The target is the transcriptional regulator MraZ from Cardiobacteriaceae: MFRGIYHITLDTKGRLSVPAKVRAQFEAESAGGLILTAELEGQLLLYTLPEWEKVEEKLVNLPSFDPQIRRLKRLYMGNAAECELDSTGRILIPPPLRQRVGLDKKVVLSGMGNKFELWAQEAWDAINVQDADELRADGLDLTGALETLAL

The starting binder is a helical miniprotein of 87 residues: SKEEMKEELALIIANGDSFVKDALAGKAKEPESRSYLMYVLVKAKKLAKKNPEVKRLLEKLVKAKDKEEALKILIEILDVLRKEKNQ

Here is the predicted structure of the unmutated complex.
Amino acid sequence: MFRGIYHITLDTKGRLSVPAKVRAQFEAESAGGLILTAELEGQLLLYTLPEWEKVEEKLVNLPSFDPQIRRLKRLYMGNAAECELDSTGRILIPPPLRQRVGLDKKVVLSGMGNKFELWAQEAWDAINVQDADELRADGLDLTGALETLAL
Amino acid sequence: SKEEMKEELALIIANGDSFVKDALAGKAKEPESRSYLMYVLVKAKKLAKKNPEVKRLLEKLVKAKDKEEALKILIEILDVLRKEKNQ
């Protein structure tokens, strides 16, 4: 189960220094690699190989004659890139994937259960503003409950 | 699909359980704990549009007077979601 939010600065070659807690978890749960791929909403997804294989099996079994399904398959499977932790605990984010989501120096690695999401810092900040607005909306303002519980 | 709904519910429950564990350990202020809670509340509010029991519990949560009462209500919401996931 992947949890946590980590604010990380990429190096000049586009390598992500994986936090020690996450590295230990990848070493325990990864069976020979990691997979980076794209998501429609402008982030990257980072899976261990076993978790990616579950997702891949579901995608392969979807009917290919549906144009929307073909687009989904192209996005997730076509952009999938194998990567590995190097000896210093970093992974290289391939340039096409960095360009696709606008990754520069500052990024956010966010645990999402069976995977991590990888966001440009600016895109992450915009999502957080949007989430706070959603808590306030529609006459059911949960921002007070959020603050009370987070004490 | 039904499988996708179960996976979404499992993720909401996992984030909620992580927050509850942190809150009981005095770690609710940590950034990752706050993010667990944000995820749960946003998703539960969306589910409330189609689930009257979740809506009722969120309305009760808005009125909670302190952290202890709010946390009990949050746990109750998570129990409702576990029940739904297992259907």

The binder's second helix lies against the target's C-terminal helices and their connecting loop, where Leu135, Leu140, Leu142, Leu146 and Leu149 offer a hydrophobic surface bordered by Glu134 and Glu147. The binder also reaches the target's Ile5 and Met112. All structures and binding changes here are computed predictions, not observations. Mutations are always in the binder, and each mutant is compared with the parent sequence, the best design so far.

Should Leu41Lys with Lys45Arg be avoided?

Prediction: Yes, binding drops sharply. In the parent's second helix, Leu41 rests on target Leu146, while Lys45 hydrogen-bonds to the backbone of target Glu134, Leu135, Ala137 and Leu140. The mutant has no reliable placement. A charge at 41 probably suits the leucine surface poorly, and arginine may not fit where lysine does.

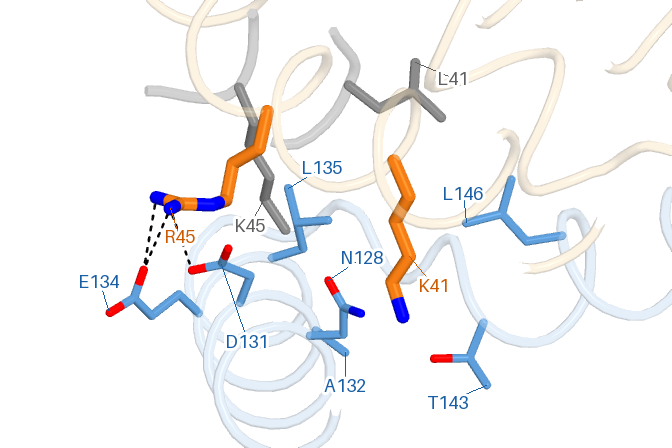
Leu41Lys and Lys45Arg near target Glu134, Leu135 and Leu146, with old side chains gray, new ones orange and target residues blue. These views use one predicted model apiece and draw its polar contacts as dashes; the text follows the consensus of the predictions, so the two can differ.

What do Leu58Thr and Lys67Tyr do to affinity?

Prediction: They lower it. Leu58, in the third helix, covers target Leu140 and Leu142; Lys67, in the fourth, hydrogen-bonds to the backbone of the target's last residue, Leu151. The mutant's position is uncertain, but threonine offers less hydrophobic surface and tyrosine lacks lysine's charge.

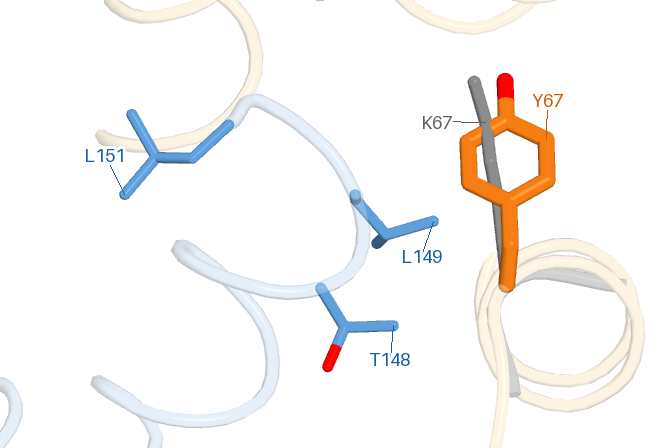
Lys67Tyr beside target Thr148, Leu149 and Leu151.

Briefly: Glu32Gln plus Leu37Gln, and binding?

Prediction: Greatly impaired, with no dependable binding geometry. In the parent's second helix, Glu32 only grazes target Ile5, whereas Leu37 nestles against target Leu146 and Leu149. A polar amide between those leucines is the likelier cause.

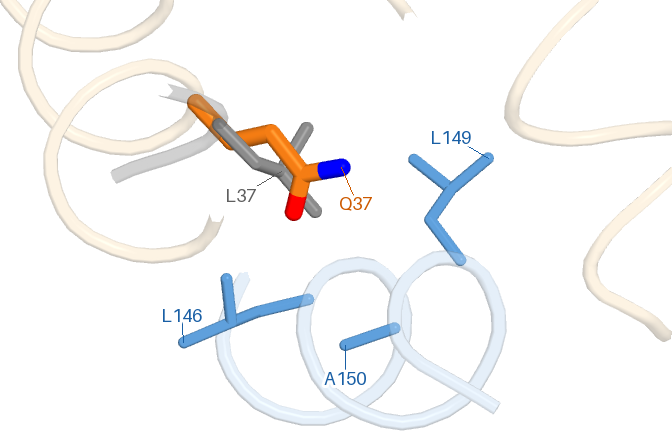
Leu37Gln, laid onto the parent's pose, with target Leu146, Leu149 and Ala150.

Is the Phe19Gly, Leu37Val mutant better, worse or the same as the parent sequence?

Prediction: Worse. Phe19, in the first helix, and Leu37 both contact target Leu149. The mutant cannot be placed with confidence, but both replacements are smaller and probably leave that leucine poorly covered. Glycine may also loosen the helix.

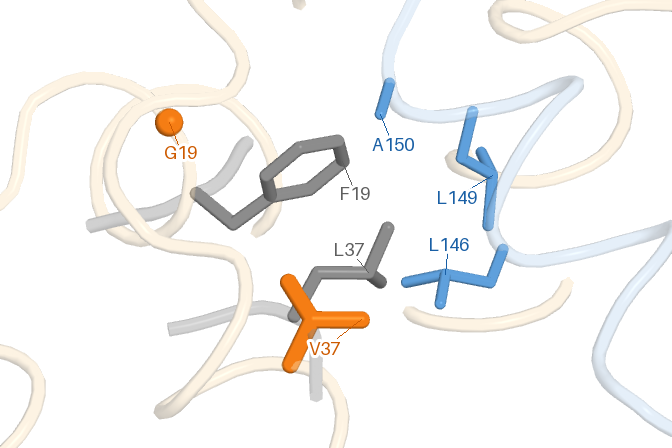
Phe19Gly and Leu37Val, laid onto the parent's pose, near target Leu146, Leu149 and Ala150.

Does the Leu11Gln, Lys67Phe mutant show enhanced affinity?

Prediction: No, diminished. Leu11, in the first helix, makes a nonpolar contact with target Met112, which glutamine should suit less well. Phenylalanine cannot supply Lys67's hydrogen bond to target Leu151. How this mutant sits remains unresolved.

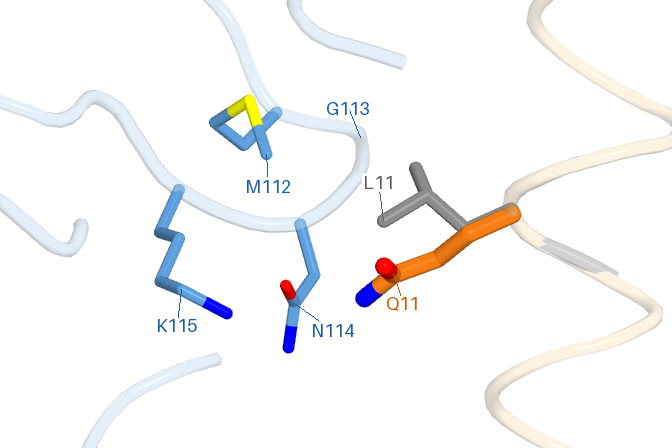
Leu11Gln, laid onto the parent's pose, near target Met112 and Gly113.

Would you keep the Tyr36Arg, Lys67Arg mutant or drop it?

Prediction: Binding hardly shifts, so the parent sequence stays. Position 36, in the second helix, only brushes the target with either residue. Arg67 trades the bond to target Leu151 for one to the backbone of Leu149 and leans on Thr148, while binder Glu32 gains a bond to target His7's backbone. A long, basic side chain at 67 seems able to hold the target's tail in more than one way.

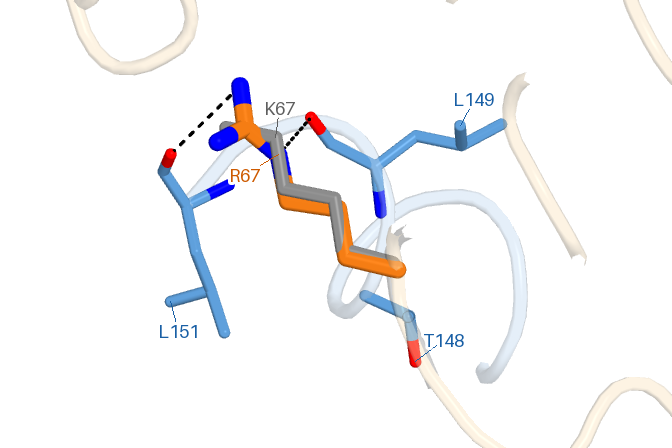
Lys67Arg with target Thr148, Leu149 and Leu151, the old binder laid onto the new pose.

Should Asn15Tyr with Val62Ala be avoided?

Prediction: No, binding improves, and this becomes the parent sequence. Asn15, in the first helix, has no lasting target contact. Tyr15 lies across target Arg3, Gly4 and Ile5 and hydrogen-bonds to the backbone of Gly4 and Gly111. In the third helix, Ala62 only skims target Leu140 and Leu142, which valine packed against. The tyrosine probably drives the gain, since glycines leave room for a ring to approach the backbone.

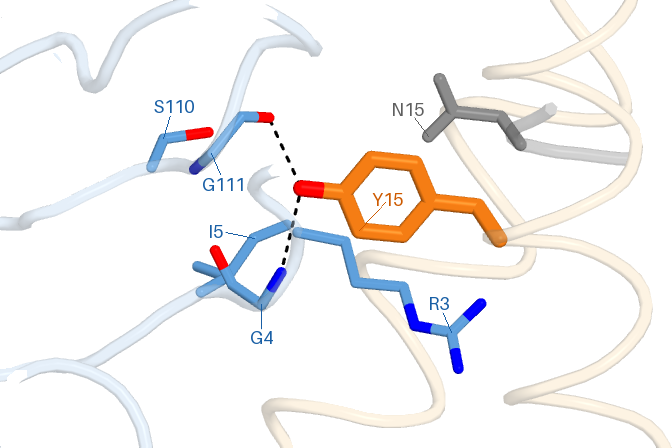
Asn15Tyr among target Arg3, Gly4, Ile5 and Gly111.

What do Ser35Glu and Lys46Arg do to affinity?

Prediction: They raise it greatly, and both are carried forward. In the second helix, Ser35 contacts only target Ile5. The longer Glu35 keeps that contact and hydrogen-bonds to target His7 and Trp124, whose ring NH groups suit a carboxylate. Arg46 forms a salt bridge with target Glu134, which Lys46 scarcely reaches in this parent. Either mutation, or both, may account for the gain.

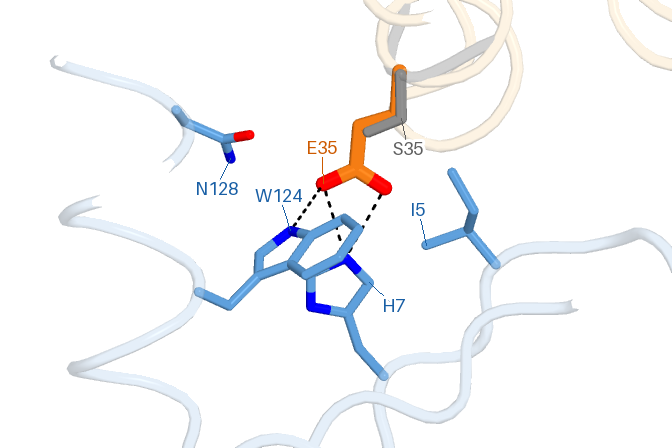
Ser35Glu with target Ile5, His7 and Trp124.

Briefly: Glu32Arg plus Lys45Leu, and binding?

Prediction: Severely impaired. Arg32 gives up only a glancing contact with target Ile5. Leu45 packs against target Leu135, Leu140 and Leu142 but loses all of lysine's backbone hydrogen bonds. Lysine's ammonium group probably caps the carbonyls at the end of the target helix, which leucine cannot do.

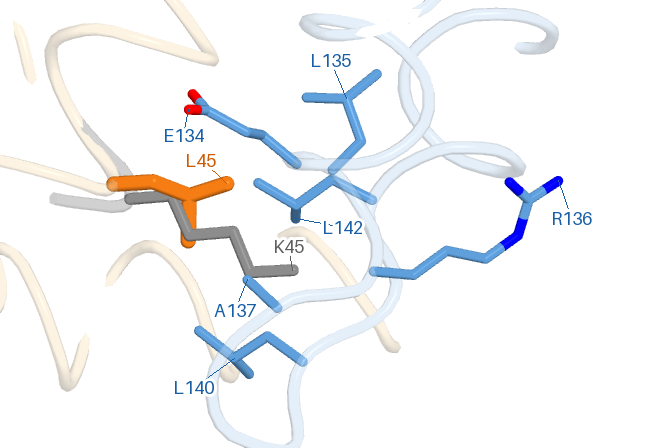
Lys45Leu beside target Glu134, Leu135, Ala137, Leu140 and Leu142.

Is the Glu35Ser, Lys45Leu mutant better, worse or the same?

Prediction: Much worse. Returning to serine removes the hydrogen bonds to target His7 and Trp124, leaving just the Ile5 contact. Leu45 touches only target Leu140. Losing polar anchors at both positions plausibly explains the large drop.

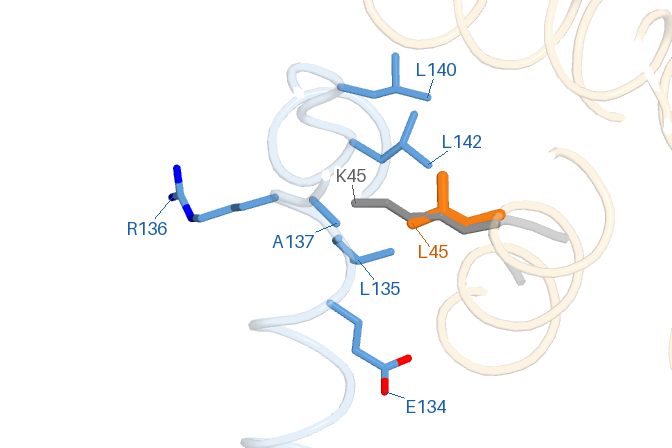
Lys45Leu near target Glu134, Leu135, Ala137 and Leu140.

Does the Ala10Arg, Leu58Phe mutant show enhanced affinity?

Prediction: No, reduced. Arg10, in the first helix, rests on target Met1, which alanine hardly reaches. Phe58 keeps target Leu142 but loses Leu140, suggesting that a flat ring fits this pair less well than leucine. A new salt bridge from binder Lys49 to target Asp138 is not enough to compensate.

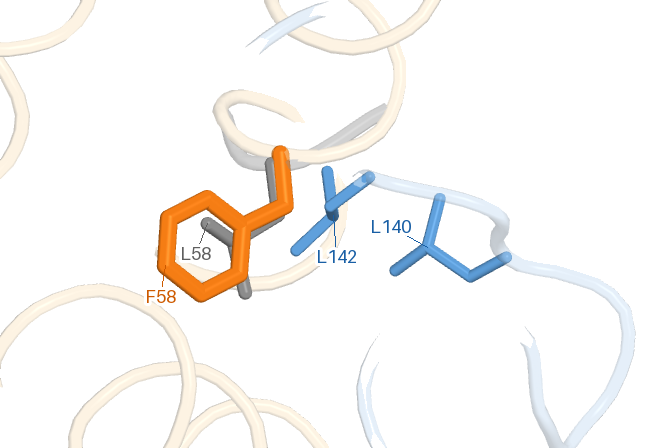
Leu58Phe with target Leu140 and Leu142.

Would you keep the Arg34Leu, Leu58Ala mutant or drop it?

Prediction: Drop it; binding suffers badly. Arg34, in the second helix, lies on target Leu146 and forms a salt bridge with Glu147, whereas Leu34 contacts target Ala150 instead. Ala58 is too short to do more than graze target Leu140 and Leu142. Both losses may contribute.

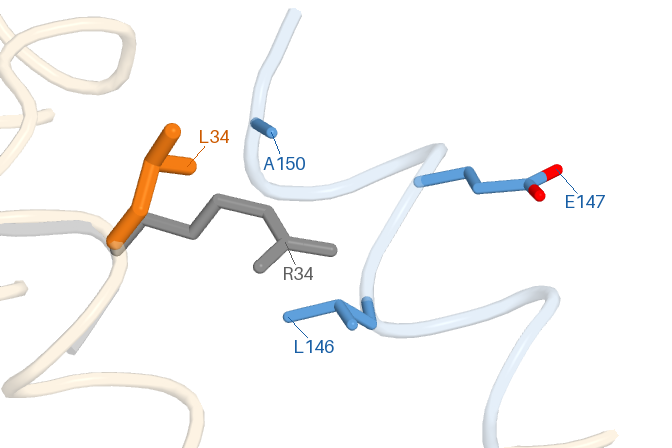
Arg34Leu near target Leu146, Glu147 and Ala150.

Should Lys45Leu with Glu59Tyr be avoided?

Prediction: Yes, binding falls. In the third helix, Tyr59 packs against target Leu140, which glutamate only brushes. Leu45 contacts target Glu134 and Leu140, again without the backbone hydrogen bonds. Lys45Leu loses with each partner mutation, which points to lysine's charged tip as important.

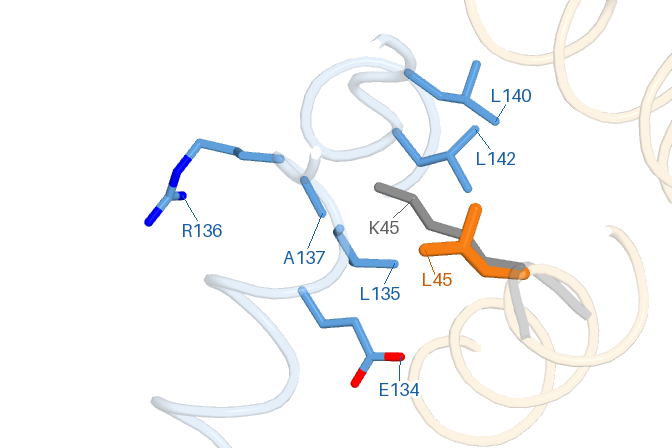
Lys45Leu with target Glu134, Leu135, Ala137 and Leu140.

What do Ser18Asp and Tyr39Phe do to affinity?

Prediction: They raise it, giving a new parent sequence. Ser18, in the first helix, scarcely meets target Arg3, whereas Asp18 forms a salt bridge with it. In the second helix, Tyr39 has no regular contact and Phe39 just grazes target Met112. The charge pair is the likelier source of the gain, even though binder Ala14's backbone bond to Arg3 disappears.

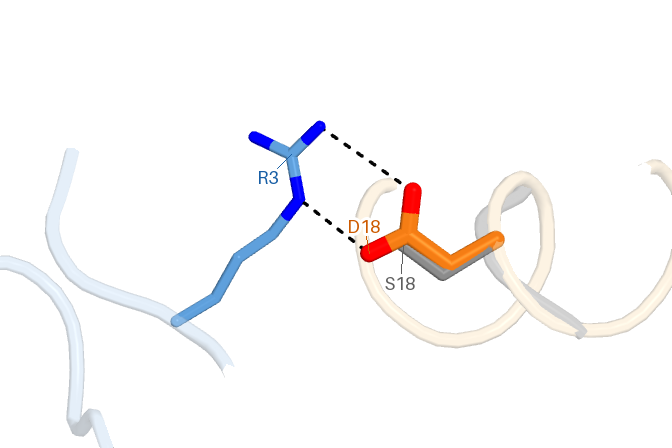
Ser18Asp beside target Arg3.

Briefly: Ala14Tyr plus Glu35Leu, and binding?

Prediction: Strongly impaired. Ala14 fits against target Arg3, but Tyr14 makes no stable contact, and binder Asp18 no longer packs on that arginine, perhaps through crowding. Leu35 keeps target Ile5 but cannot hydrogen-bond to His7 or Trp124.

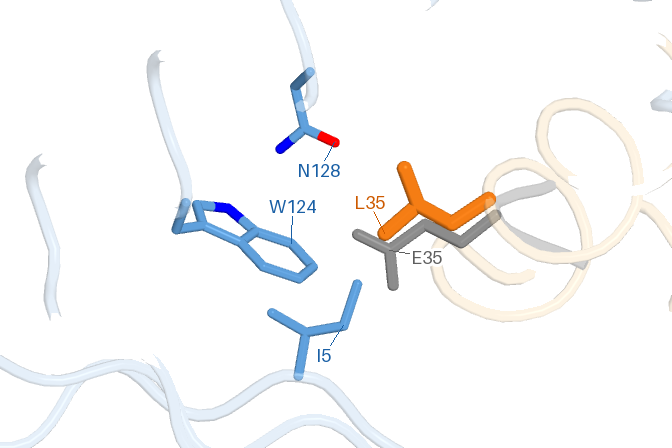
Glu35Leu with target Ile5, Trp124 and Asn128, the old binder laid onto the new pose.

Is the Arg34Lys, Ala62Val mutant better, worse or the same?

Prediction: About the same, so the parent sequence stands. Lys34 contacts target Ala150, giving up Leu146 and the Glu147 salt bridge, while Val62 regains packing on target Leu142. The effects may cancel, or both may be small; either way, this salt bridge appears dispensable here.

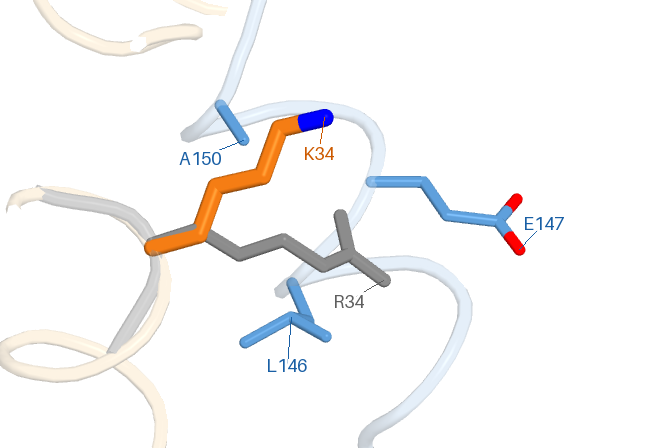
Arg34Lys near target Leu146, Glu147 and Ala150.

The best design carries Asn15Tyr, Ser18Asp, Ser35Glu, Tyr39Phe, Lys46Arg and Val62Ala, and is predicted to bind far better than the start, with a confidently modelled interface: SKEEMKEELALIIAYGDDFVKDALAGKAKEPESREYLMFVLVKAKRLAKKNPEVKRLLEKLAKAKDKEEALKILIEILDVLRKEKNQ

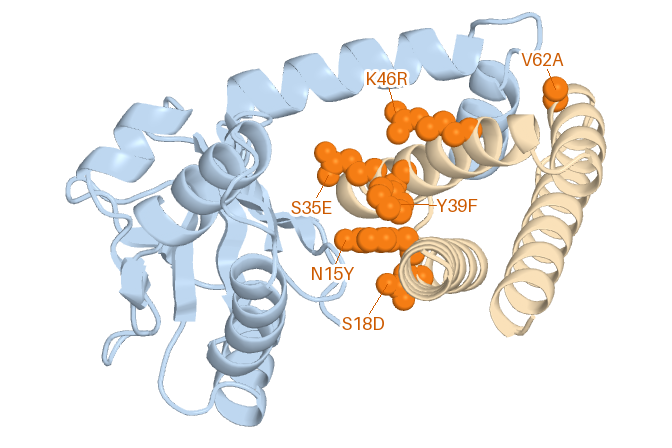
The final complex, with the target pale blue, the binder pale orange and side chains that differ from the start as orange spheres.

For this target, the predictions favor a hydrophobic center ringed by polar anchors, though paired mutations make individual credit an inference. Binder Phe19, Leu37, Met38, Leu41, Val42 and Leu58 cover the target's C-terminal leucines, and Leu11 covers target Met112. Around them, the binder does best with Lys45 bonding to the target backbone from Glu134 to Leu140, Glu35 reaching target His7 and Trp124, and Arg46 pairing with target Glu134. At the target's N-terminus, the preferred binder residues are tyrosine at 15 against Gly4, aspartate at 18 opposite Arg3, and a small side chain at 14. Either lysine or arginine appears acceptable at binder positions 34 and 67.

The predictions argue against polar or smaller residues at binder positions 11, 19, 37, 41 and 58, aromatic rings at 14, 58 and 67, and especially trading the hydrogen bonds of Lys45 or Glu35 for hydrophobic packing alone.